The target was a YokE-like PH domain-containing protein from an Anaerolineae bacterium.

Target sequence: MGEKLSLEKIQRELSQHLEPGETLLVCGYGAIGVKSCYIGLSDRRLLLNERTLRDESKGLEEIPLADIAEAQIKKPRLFPLDMYLAGLLMKQRRLWIRTHSGRRLEITLQKLLPVKGNETVAERIMAELQARVPGLAQSS

Starting minibinder sequence: NLKEKIKKVSKEIYKKMKEGDIEEFLKLADELDKLADKLPKEEVDEEFIAEVEPYVFTAIDFYRALN

The predicted pose of the binder on its target:
């Protein structure tokens, strides 16, 4: 019997990876490329937990806040038009991140029925990055 | 090629969702996960993502409904 997908499940599973004293600030469910992923931002790092479509963990990656060089929020892709319109209706945002080592990452986040507030996650992550990564404010 | 196969499977997932064919939906979801693991990162361009990503989000919503 599997636990139903929810913001609370995402928060709990990401919190299991935190170190003592580490605080999870934002969490949500997004897509990176064509893979689905739990997304978390703690006060130390960005957490990426790839999931199968059956909501099974495939592993965890992290990007320490110190490694983040640049971030932007982008609107939905303009092509194809019907998908663009769907993205607007679902409040899609694409969170783009570049690391100092040159790694580039784009996380697509939008409204998801089982994850309350998922449509606010990209902007909440951006706000926290701007507050905590000094050089970032100049590049955004 | 692999990108075209992923596009096809994504659309078939959507079709099986609409038909309510749960067993075939789950088989296709497992196949999509396997195909996505095989796709080299450099082949994942913006046009491909735009065509596939909406089906990924729809499948997530549908799988929750099964639960």
């Amino acid at each position: 019997m599997g636990e139903k997908l929810s913001l609370e499940k995402i928060q709990r599973e990401l919190s299991q990876h935190l170190e003592p004293g580490e605080t999870l600030l934002v969490c949500g469910y997004g897509a990176i490329g064509v893979k689905s992923c739990y997304i978390g931002l703690s006060d130390r790092r960005l957490l990426l937990n790839e999931r199968t479509l059956r909501d099974e963990s495939k592993g965890l990656e992290e990007i320490p806040l110190a490694d983040i060089a640049e971030a932007q929020i982008k609107k939905p892709r303009l092509f194809p038009l019907d998908m663009y319109l769907a993205g607007l209706l679902m409040k899609q945002r694409r969170l783009w991140i570049r690391t100092h080592s040159g790694r580039r990452l784009e996380i697509t986040l939008q409204k998801l029925l089982p994850v309350k507030g998922n449509e606010t996650v990209a902007e909440r992550i951006m706000a926290e990055l701007q507050a905590r990564v000094p050089g970032l404010a100049q590049s955004s | 090629n692999l990108k075209e196969k992923i596009k096809k499977v994504s659309k078939e997932i959507y079709k099986k969702m609409k038909e309510g064919d749960i067993e075939e939906f789950l088989k296709l979801a497992d196949e999509l996960d396997k195909l996505a693991d095989k796709l080299p990162k450099e082949e994942v361009d913006e046009e491909f993502i735009a065509e596939v990503e909406p089906y990924v989000f729809t499948a997530i919503d549908f799988y929750r409904a099964l639960n």

Every structure and outcome here came from computational prediction, and none was confirmed by experiment.

The first step put phenylalanine in place of Ala29, in the binder's second helix, and was predicted to be harmful. Alanine had rested against the target's Leu53, whereas the variant could not be placed on the target with confidence. The ring was probably too bulky for that spot, and the starting design remained the template, the best design so far.

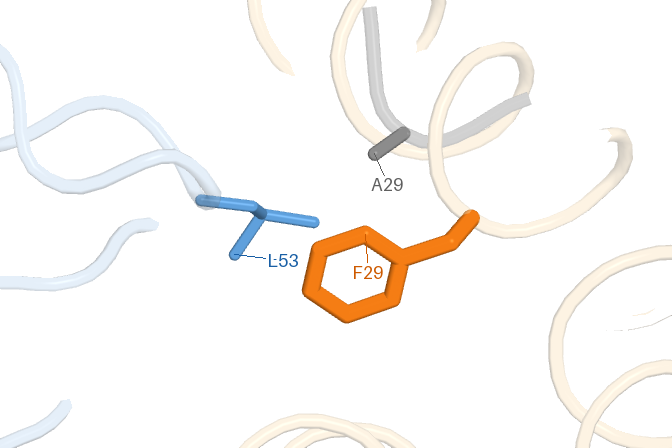
Phenylalanine (orange) in place of Ala29 (gray), with the target's Leu53 (blue). In every panel, a dashed line is a polar contact in that particular model; only those that persist from model to model count as bonds in the text.

Glutamine in place of Glu53, in the binder's third helix, came out far ahead in the prediction. Glutamate had formed a salt bridge with the target's Arg77. Glutamine gave that up, kept the packing against Ala31 and Thr108 and the hydrogen bond to Thr108, and added a hydrogen bond to the target's Gly33 backbone. An amide can donate hydrogen bonds as well as accept them, which may have suited this site better than a charge. This variant became the template.

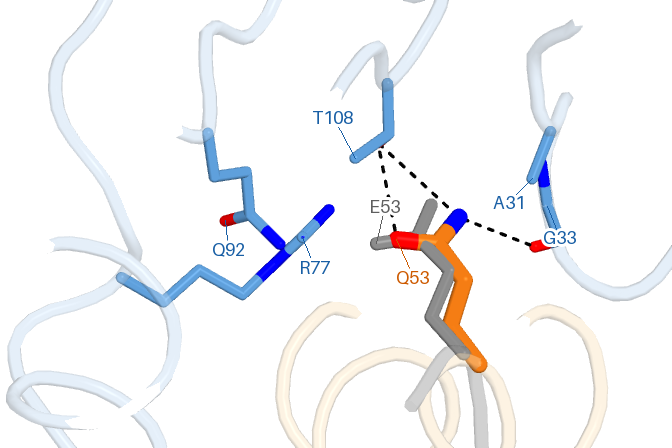
Glutamine in place of Glu53, with the target's Ala31, Gly33, Arg77 and Thr108.

Methionine in place of Glu46, near the start of the third helix, was far inferior by the score. Glutamate had paired with the target's Arg77, despite lying near its like-charged Glu106. With methionine, no reliable binding arrangement emerged, suggesting that the charge pair mattered. The template stayed as it was.

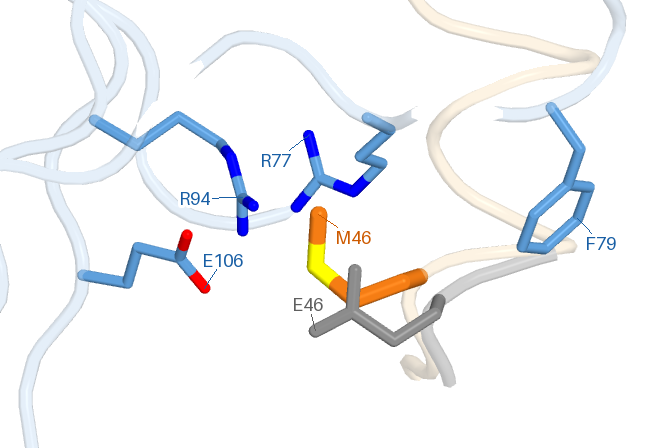
Methionine in place of Glu46, overlaid on the earlier design's pose, with the target's Arg77, Arg94 and Glu106.

Asparagine in place of Asp33, in the second helix, came out behind in the prediction and was dropped. Like aspartate, it touched the target's Thr52 and hydrogen-bonded to the Leu53 backbone, but it no longer packed against Leu53. The binder's Ala59 and Tyr63 also lost contact with the target's Leu53 and Arg54, so the fit along this loop may have loosened.

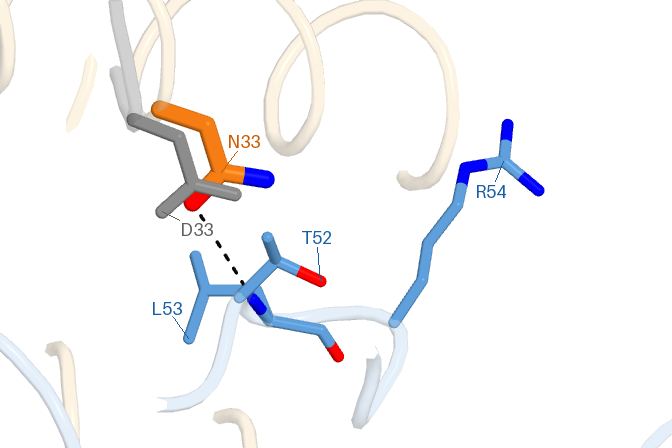
Asparagine in place of Asp33, with the target's Thr52, Leu53 and Arg54.

Aspartate in place of Glu46 was predicted to stabilize the complex. In the template, glutamate had bridged only to the target's Arg77, while the shorter acid engaged both Arg77 and Arg94, still with Glu106 nearby. Elsewhere, the binder's Tyr14 met the target's Met83 and its Pro54 met Phe79 and Pro80, although its Phe57 and Ala59 lost some packing. Better placement of the negative charge was a plausible cause of the gain. The new template carried Asp46 and Gln53.

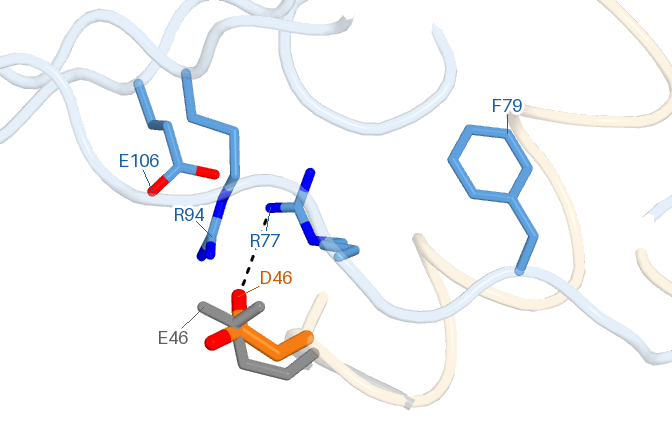
Aspartate in place of Glu46, with the target's Arg77, Arg94 and Glu106.

Methionine in place of Phe57, midway along the third helix, was predicted to destabilize the complex greatly and was discarded. The ring had covered the target's Tyr29, Gly30, Ala31 and Gln110, but methionine reached only Gln110 and Leu112. Glycine and alanine leave a strand's surface exposed, and a flat ring probably covered it better than a flexible chain could.

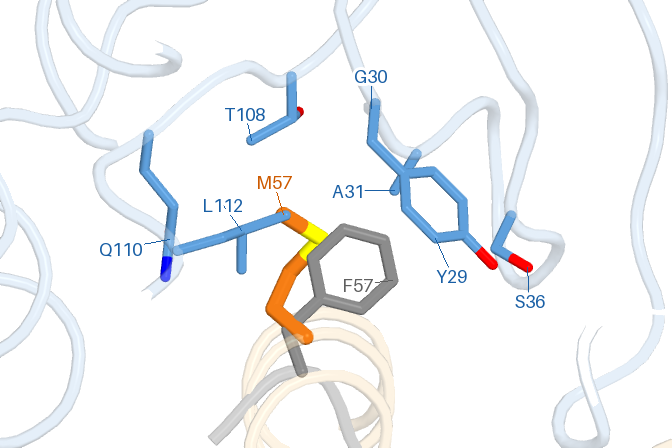
Methionine in place of Phe57, with the target's Tyr29, Gly30, Ala31, Gln110 and Leu112.

With glutamate in place of Leu32, in the second helix, the design fell far behind in the prediction. Leucine had packed against the target's Leu53, whereas glutamate found no lasting partner. A charged group was presumably a poor substitute beside that nonpolar side chain, and leucine was retained.

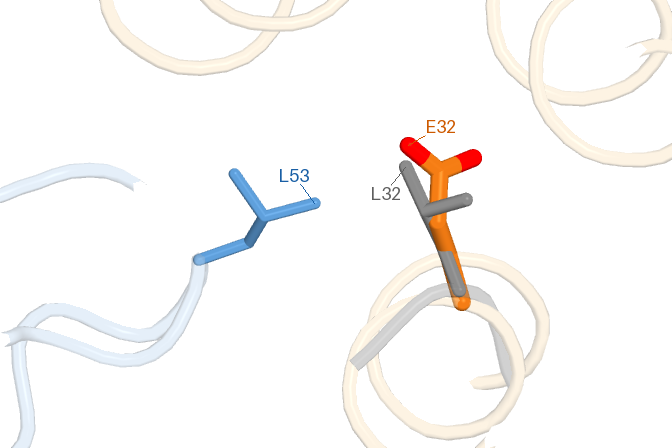
Glutamate in place of Leu32, with the target's Leu53.

Valine in place of Arg64, near the end of the third helix, was inferior by the score and was set aside. Both residues touched the target's Leu5 and Pro114, but only arginine hydrogen-bonded to the backbone of its Leu53 and Arg54. Nonpolar contact alone seemed insufficient here.

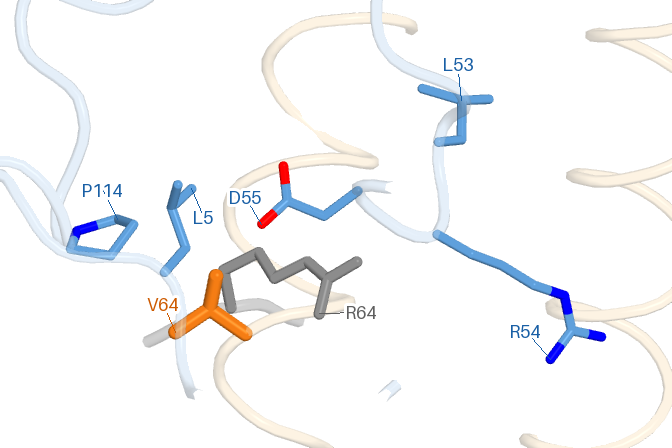
Valine in place of Arg64, with the target's Leu5, Leu53, Arg54 and Pro114.

Glutamate in place of Asp37, in the second helix, was predicted to be very harmful. Aspartate had formed salt bridges with the target's Lys35 and Lys58. Glutamate kept only the bridge to Lys58, though it also escaped the like charge of the target's Glu50. The extra methylene probably carried the acid out of position between the lysines, so Asp37 stayed.

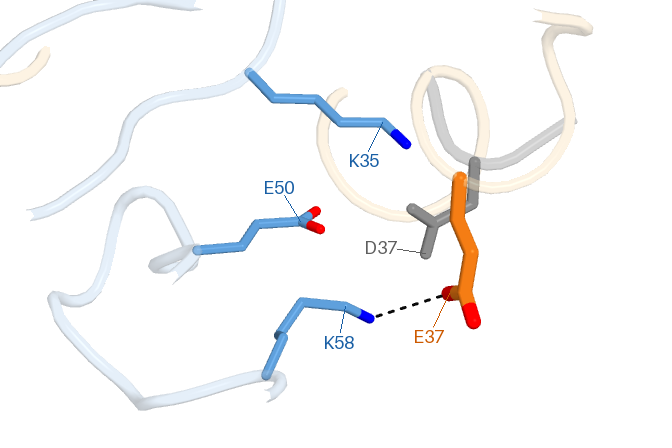
Glutamate in place of Asp37, with the target's Lys35, Glu50 and Lys58.

Leucine in place of Ile49, in the third helix, was predicted to be harmless but brought no clear gain. Both isomers packed against the target's Gly33 and Arg77. Other binder residues gained contact with the target's Val34, while the binder's Gln53 lost contact with Ala31. The site appeared to accept either branching pattern, and the template kept isoleucine.

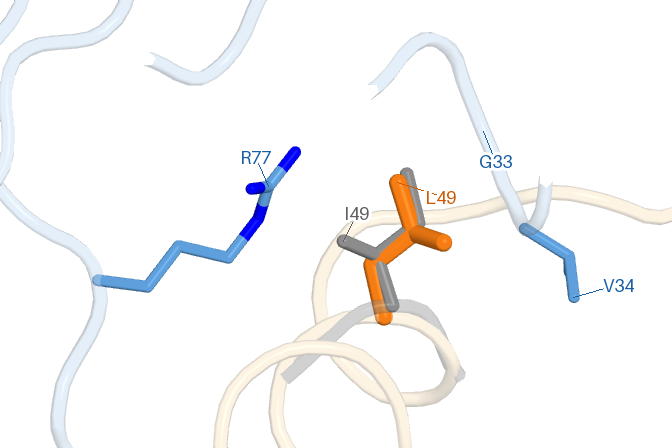
Leucine in place of Ile49, with the target's Gly33, Val34 and Arg77.

Glycine in place of the neighboring Ala50 came out behind in the prediction and was not kept. Alanine had only grazed the target's Arg77, Leu78 and Pro80, and glycine's contacts were similarly faint. These contacts explained little, but glycine's flexibility may have weakened the helix.

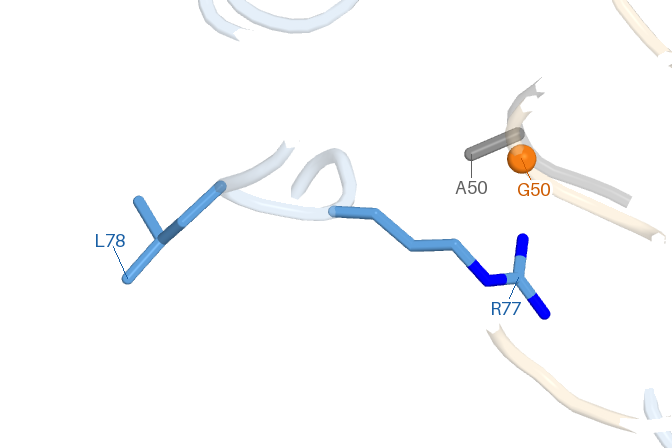
Glycine in place of Ala50, with the target's Arg77 and Leu78.

Arginine in place of the binder's Gln53 was far inferior by the score. It preserved the contacts with the target's Ala31 and Thr108, but lost the hydrogen bond to the Gly33 backbone and brought a positive charge close to Arg77. Glutamine, which remained in the template, had now outperformed both an acid and a base, suggesting that the site preferred a neutral group able to bond to that backbone.

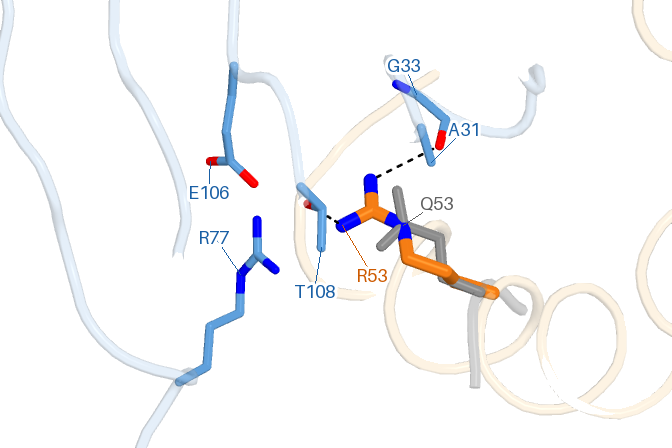
Arginine in place of Gln53, with the target's Ala31, Gly33, Arg77 and Thr108.

Asparagine in place of Asp46 was predicted to destabilize the complex severely and was rejected. The salt bridges to the target's Arg77 and Arg94 gave way to a hydrogen bond with Arg77. Because the two side chains are nearly the same shape, this result, like the one with methionine, pointed to a need for negative charge.

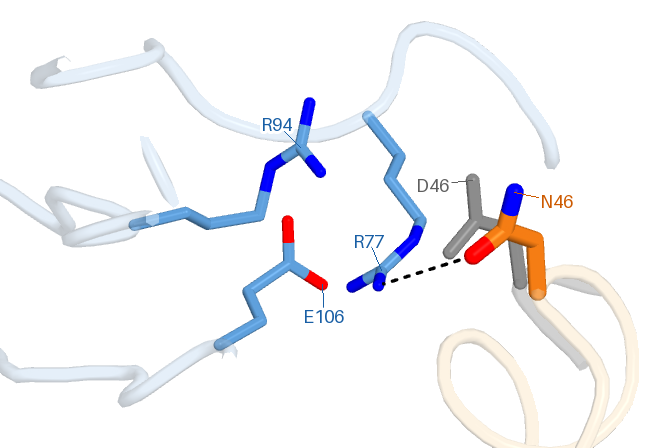
Asparagine in place of Asp46, with the target's Arg77, Arg94 and Glu106.

Isoleucine in place of Arg64 was predicted to be harmful, leaving the template unchanged. It touched the target's Pro114 but lost Leu5 and the backbone hydrogen bonds to Leu53 and Arg54. Like valine, it had no polar group to offer and branched close to the backbone, which helices tend to disfavor. Either property could have contributed.

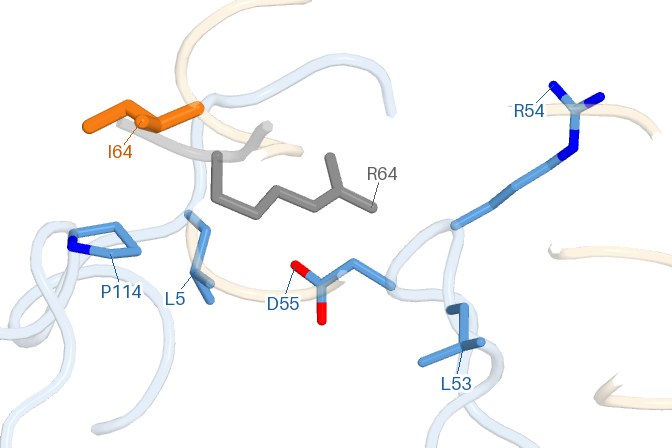
Isoleucine in place of Arg64, with the target's Leu5, Leu53, Arg54 and Pro114.

Glutamine in place of Asp30, in the second helix, came out far behind in the prediction. Aspartate had both packed against the target's Arg54 and formed a salt bridge with it, while glutamine merely brushed it. Losing the charge was the likely cause, although the side chain had also grown longer. Asp30 was retained.

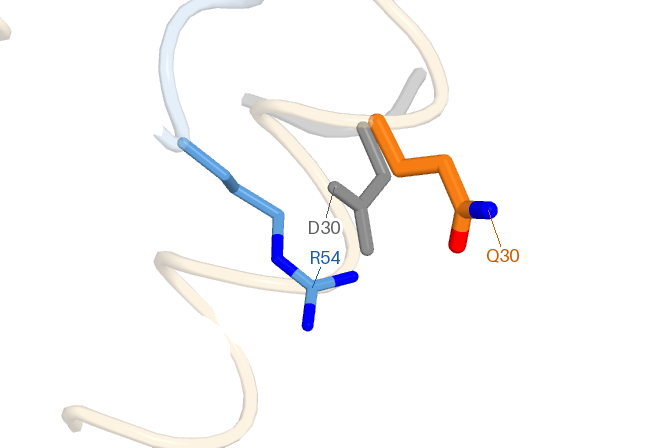
Glutamine in place of Asp30, with the target's Arg54.

Glutamate in place of Arg64 was about level by the score and was not adopted. It kept the packing against the target's Leu5 and Pro114 and exchanged arginine's hydrogen bonds for one to the Leu5 backbone, despite lying near the target's Asp55. A long side chain able to bond to the target's backbone thus seemed more important than the sign of its charge. The variant also lost the contacts of the binder's Tyr14 with Met83, Asp46 with Arg94 and Pro54 with Phe79. Many inferior variants had shared those losses, which by themselves were therefore a weak explanation for a decline.

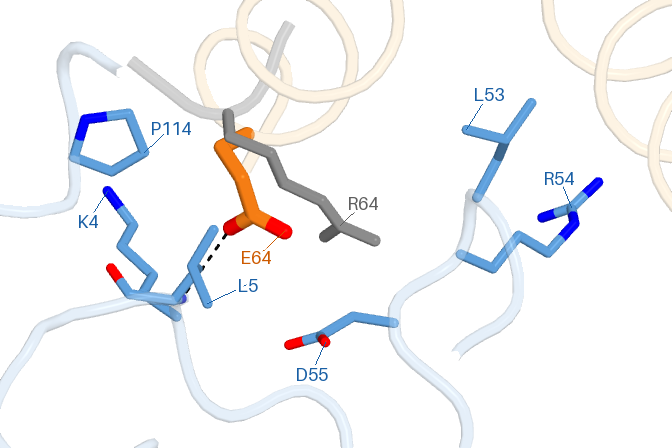
Glutamate in place of Arg64, with the target's Leu5, Leu53, Arg54, Asp55 and Pro114.

Glutamine in place of Phe57 was predicted to be very harmful and was discarded. Of the ring's partners on the target, Tyr29, Gly30, Ala31 and Gln110, only Ala31 remained in contact. Neither a polar nor a nonpolar flexible chain had replaced phenylalanine successfully, which strengthened the case for a broad aromatic face.

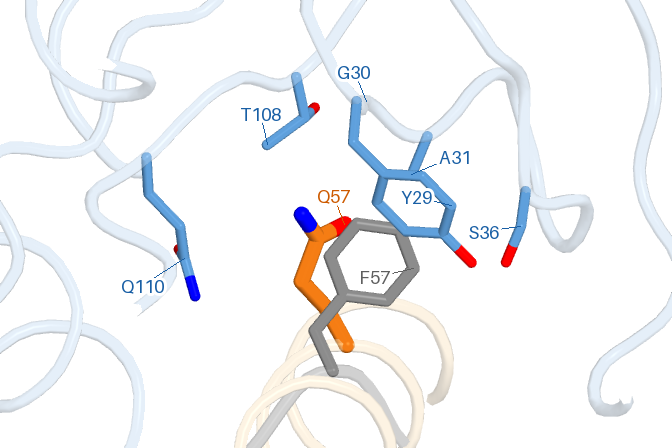
Glutamine in place of Phe57, with the target's Tyr29, Gly30, Ala31 and Gln110.

Phenylalanine in place of Tyr14, in the binder's first helix, was inferior by the score, so tyrosine stayed. Tyrosine had touched the target's Met83, while phenylalanine made no consistent contact. The hydroxyl may have supplied the necessary reach, but that contact had come and gone with other mutations, leaving the reason uncertain.

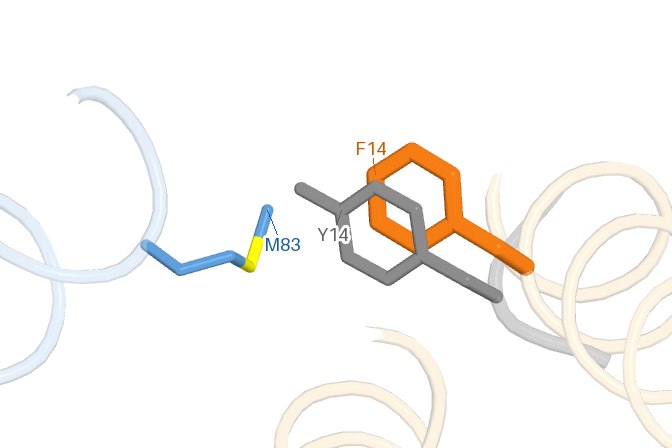
Phenylalanine in place of Tyr14, with the target's Met83.

Tyrosine in place of Leu32 was predicted to be helpful and entered the template. It kept leucine's packing against the target's Leu53, extended it to Val34 and hydrogen-bonded to the Val34 backbone. Unlike glutamate at this position, tyrosine combined a large nonpolar surface with an uncharged polar tip, which probably let it serve both the side chains and the backbone nearby.

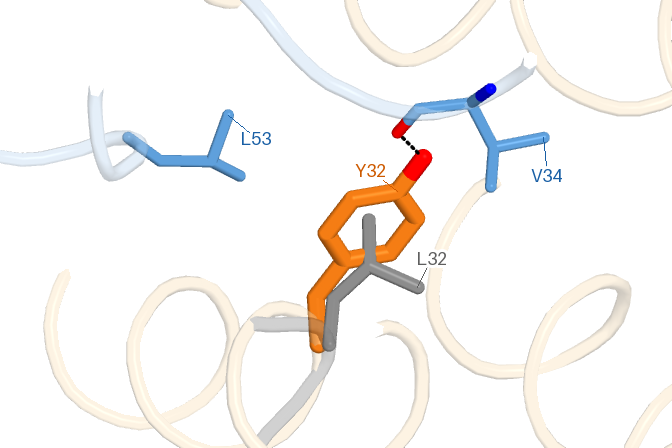
Tyrosine in place of Leu32, with the target's Val34 and Leu53.

That variant was the best design overall. It carried tyrosine in place of Leu32, aspartate in place of Glu46 and glutamine in place of Glu53, and it came out far ahead of the starting design, with a confidently predicted interface.

Final sequence: NLKEKIKKVSKEIYKKMKEGDIEEFLKLADEYDKLADKLPKEEVDDEFIAEVQPYVFTAIDFYRALN

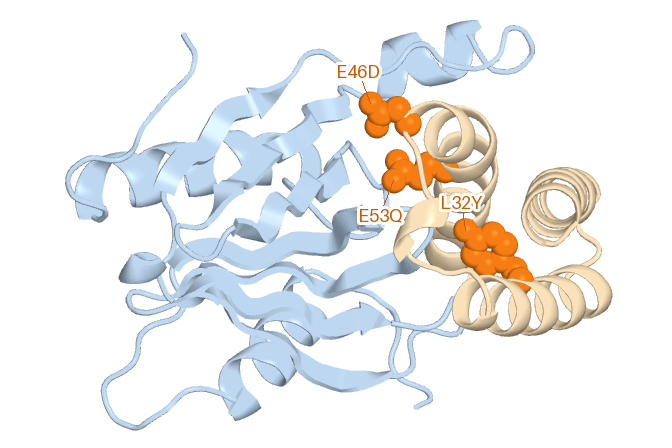
The whole final complex, with the target in pale blue, the binder in pale orange and the side chains that differed from the start as orange spheres.

The predictions favored a binder whose second and third helices presented short acids to the target's basic residues: Asp30 to Arg54, Asp37 to Lys35 and Lys58, and Asp46 to Arg77 and Arg94. They favored aromatic rings for packing, with the binder's Phe57 over the target's Tyr29, Gly30 and Ala31, and its Tyr32 against Val34 and Leu53. The target's backbone was best met by the neutral Gln53 at Gly33, by Asp33 at Leu53, and by a long polar residue, arginine or glutamate, at binder position 64. Alanine was preferred at binder positions 29 and 50 and tyrosine at 14, while position 49 accepted isoleucine or leucine.

The changes to avoid, according to the predictions, were neutralizing or lengthening those acids, removing the ring at binder position 57, placing an acid at 32 or either charge at 53, adding bulk at 29, introducing glycine at 50, and putting a branched nonpolar residue at 64.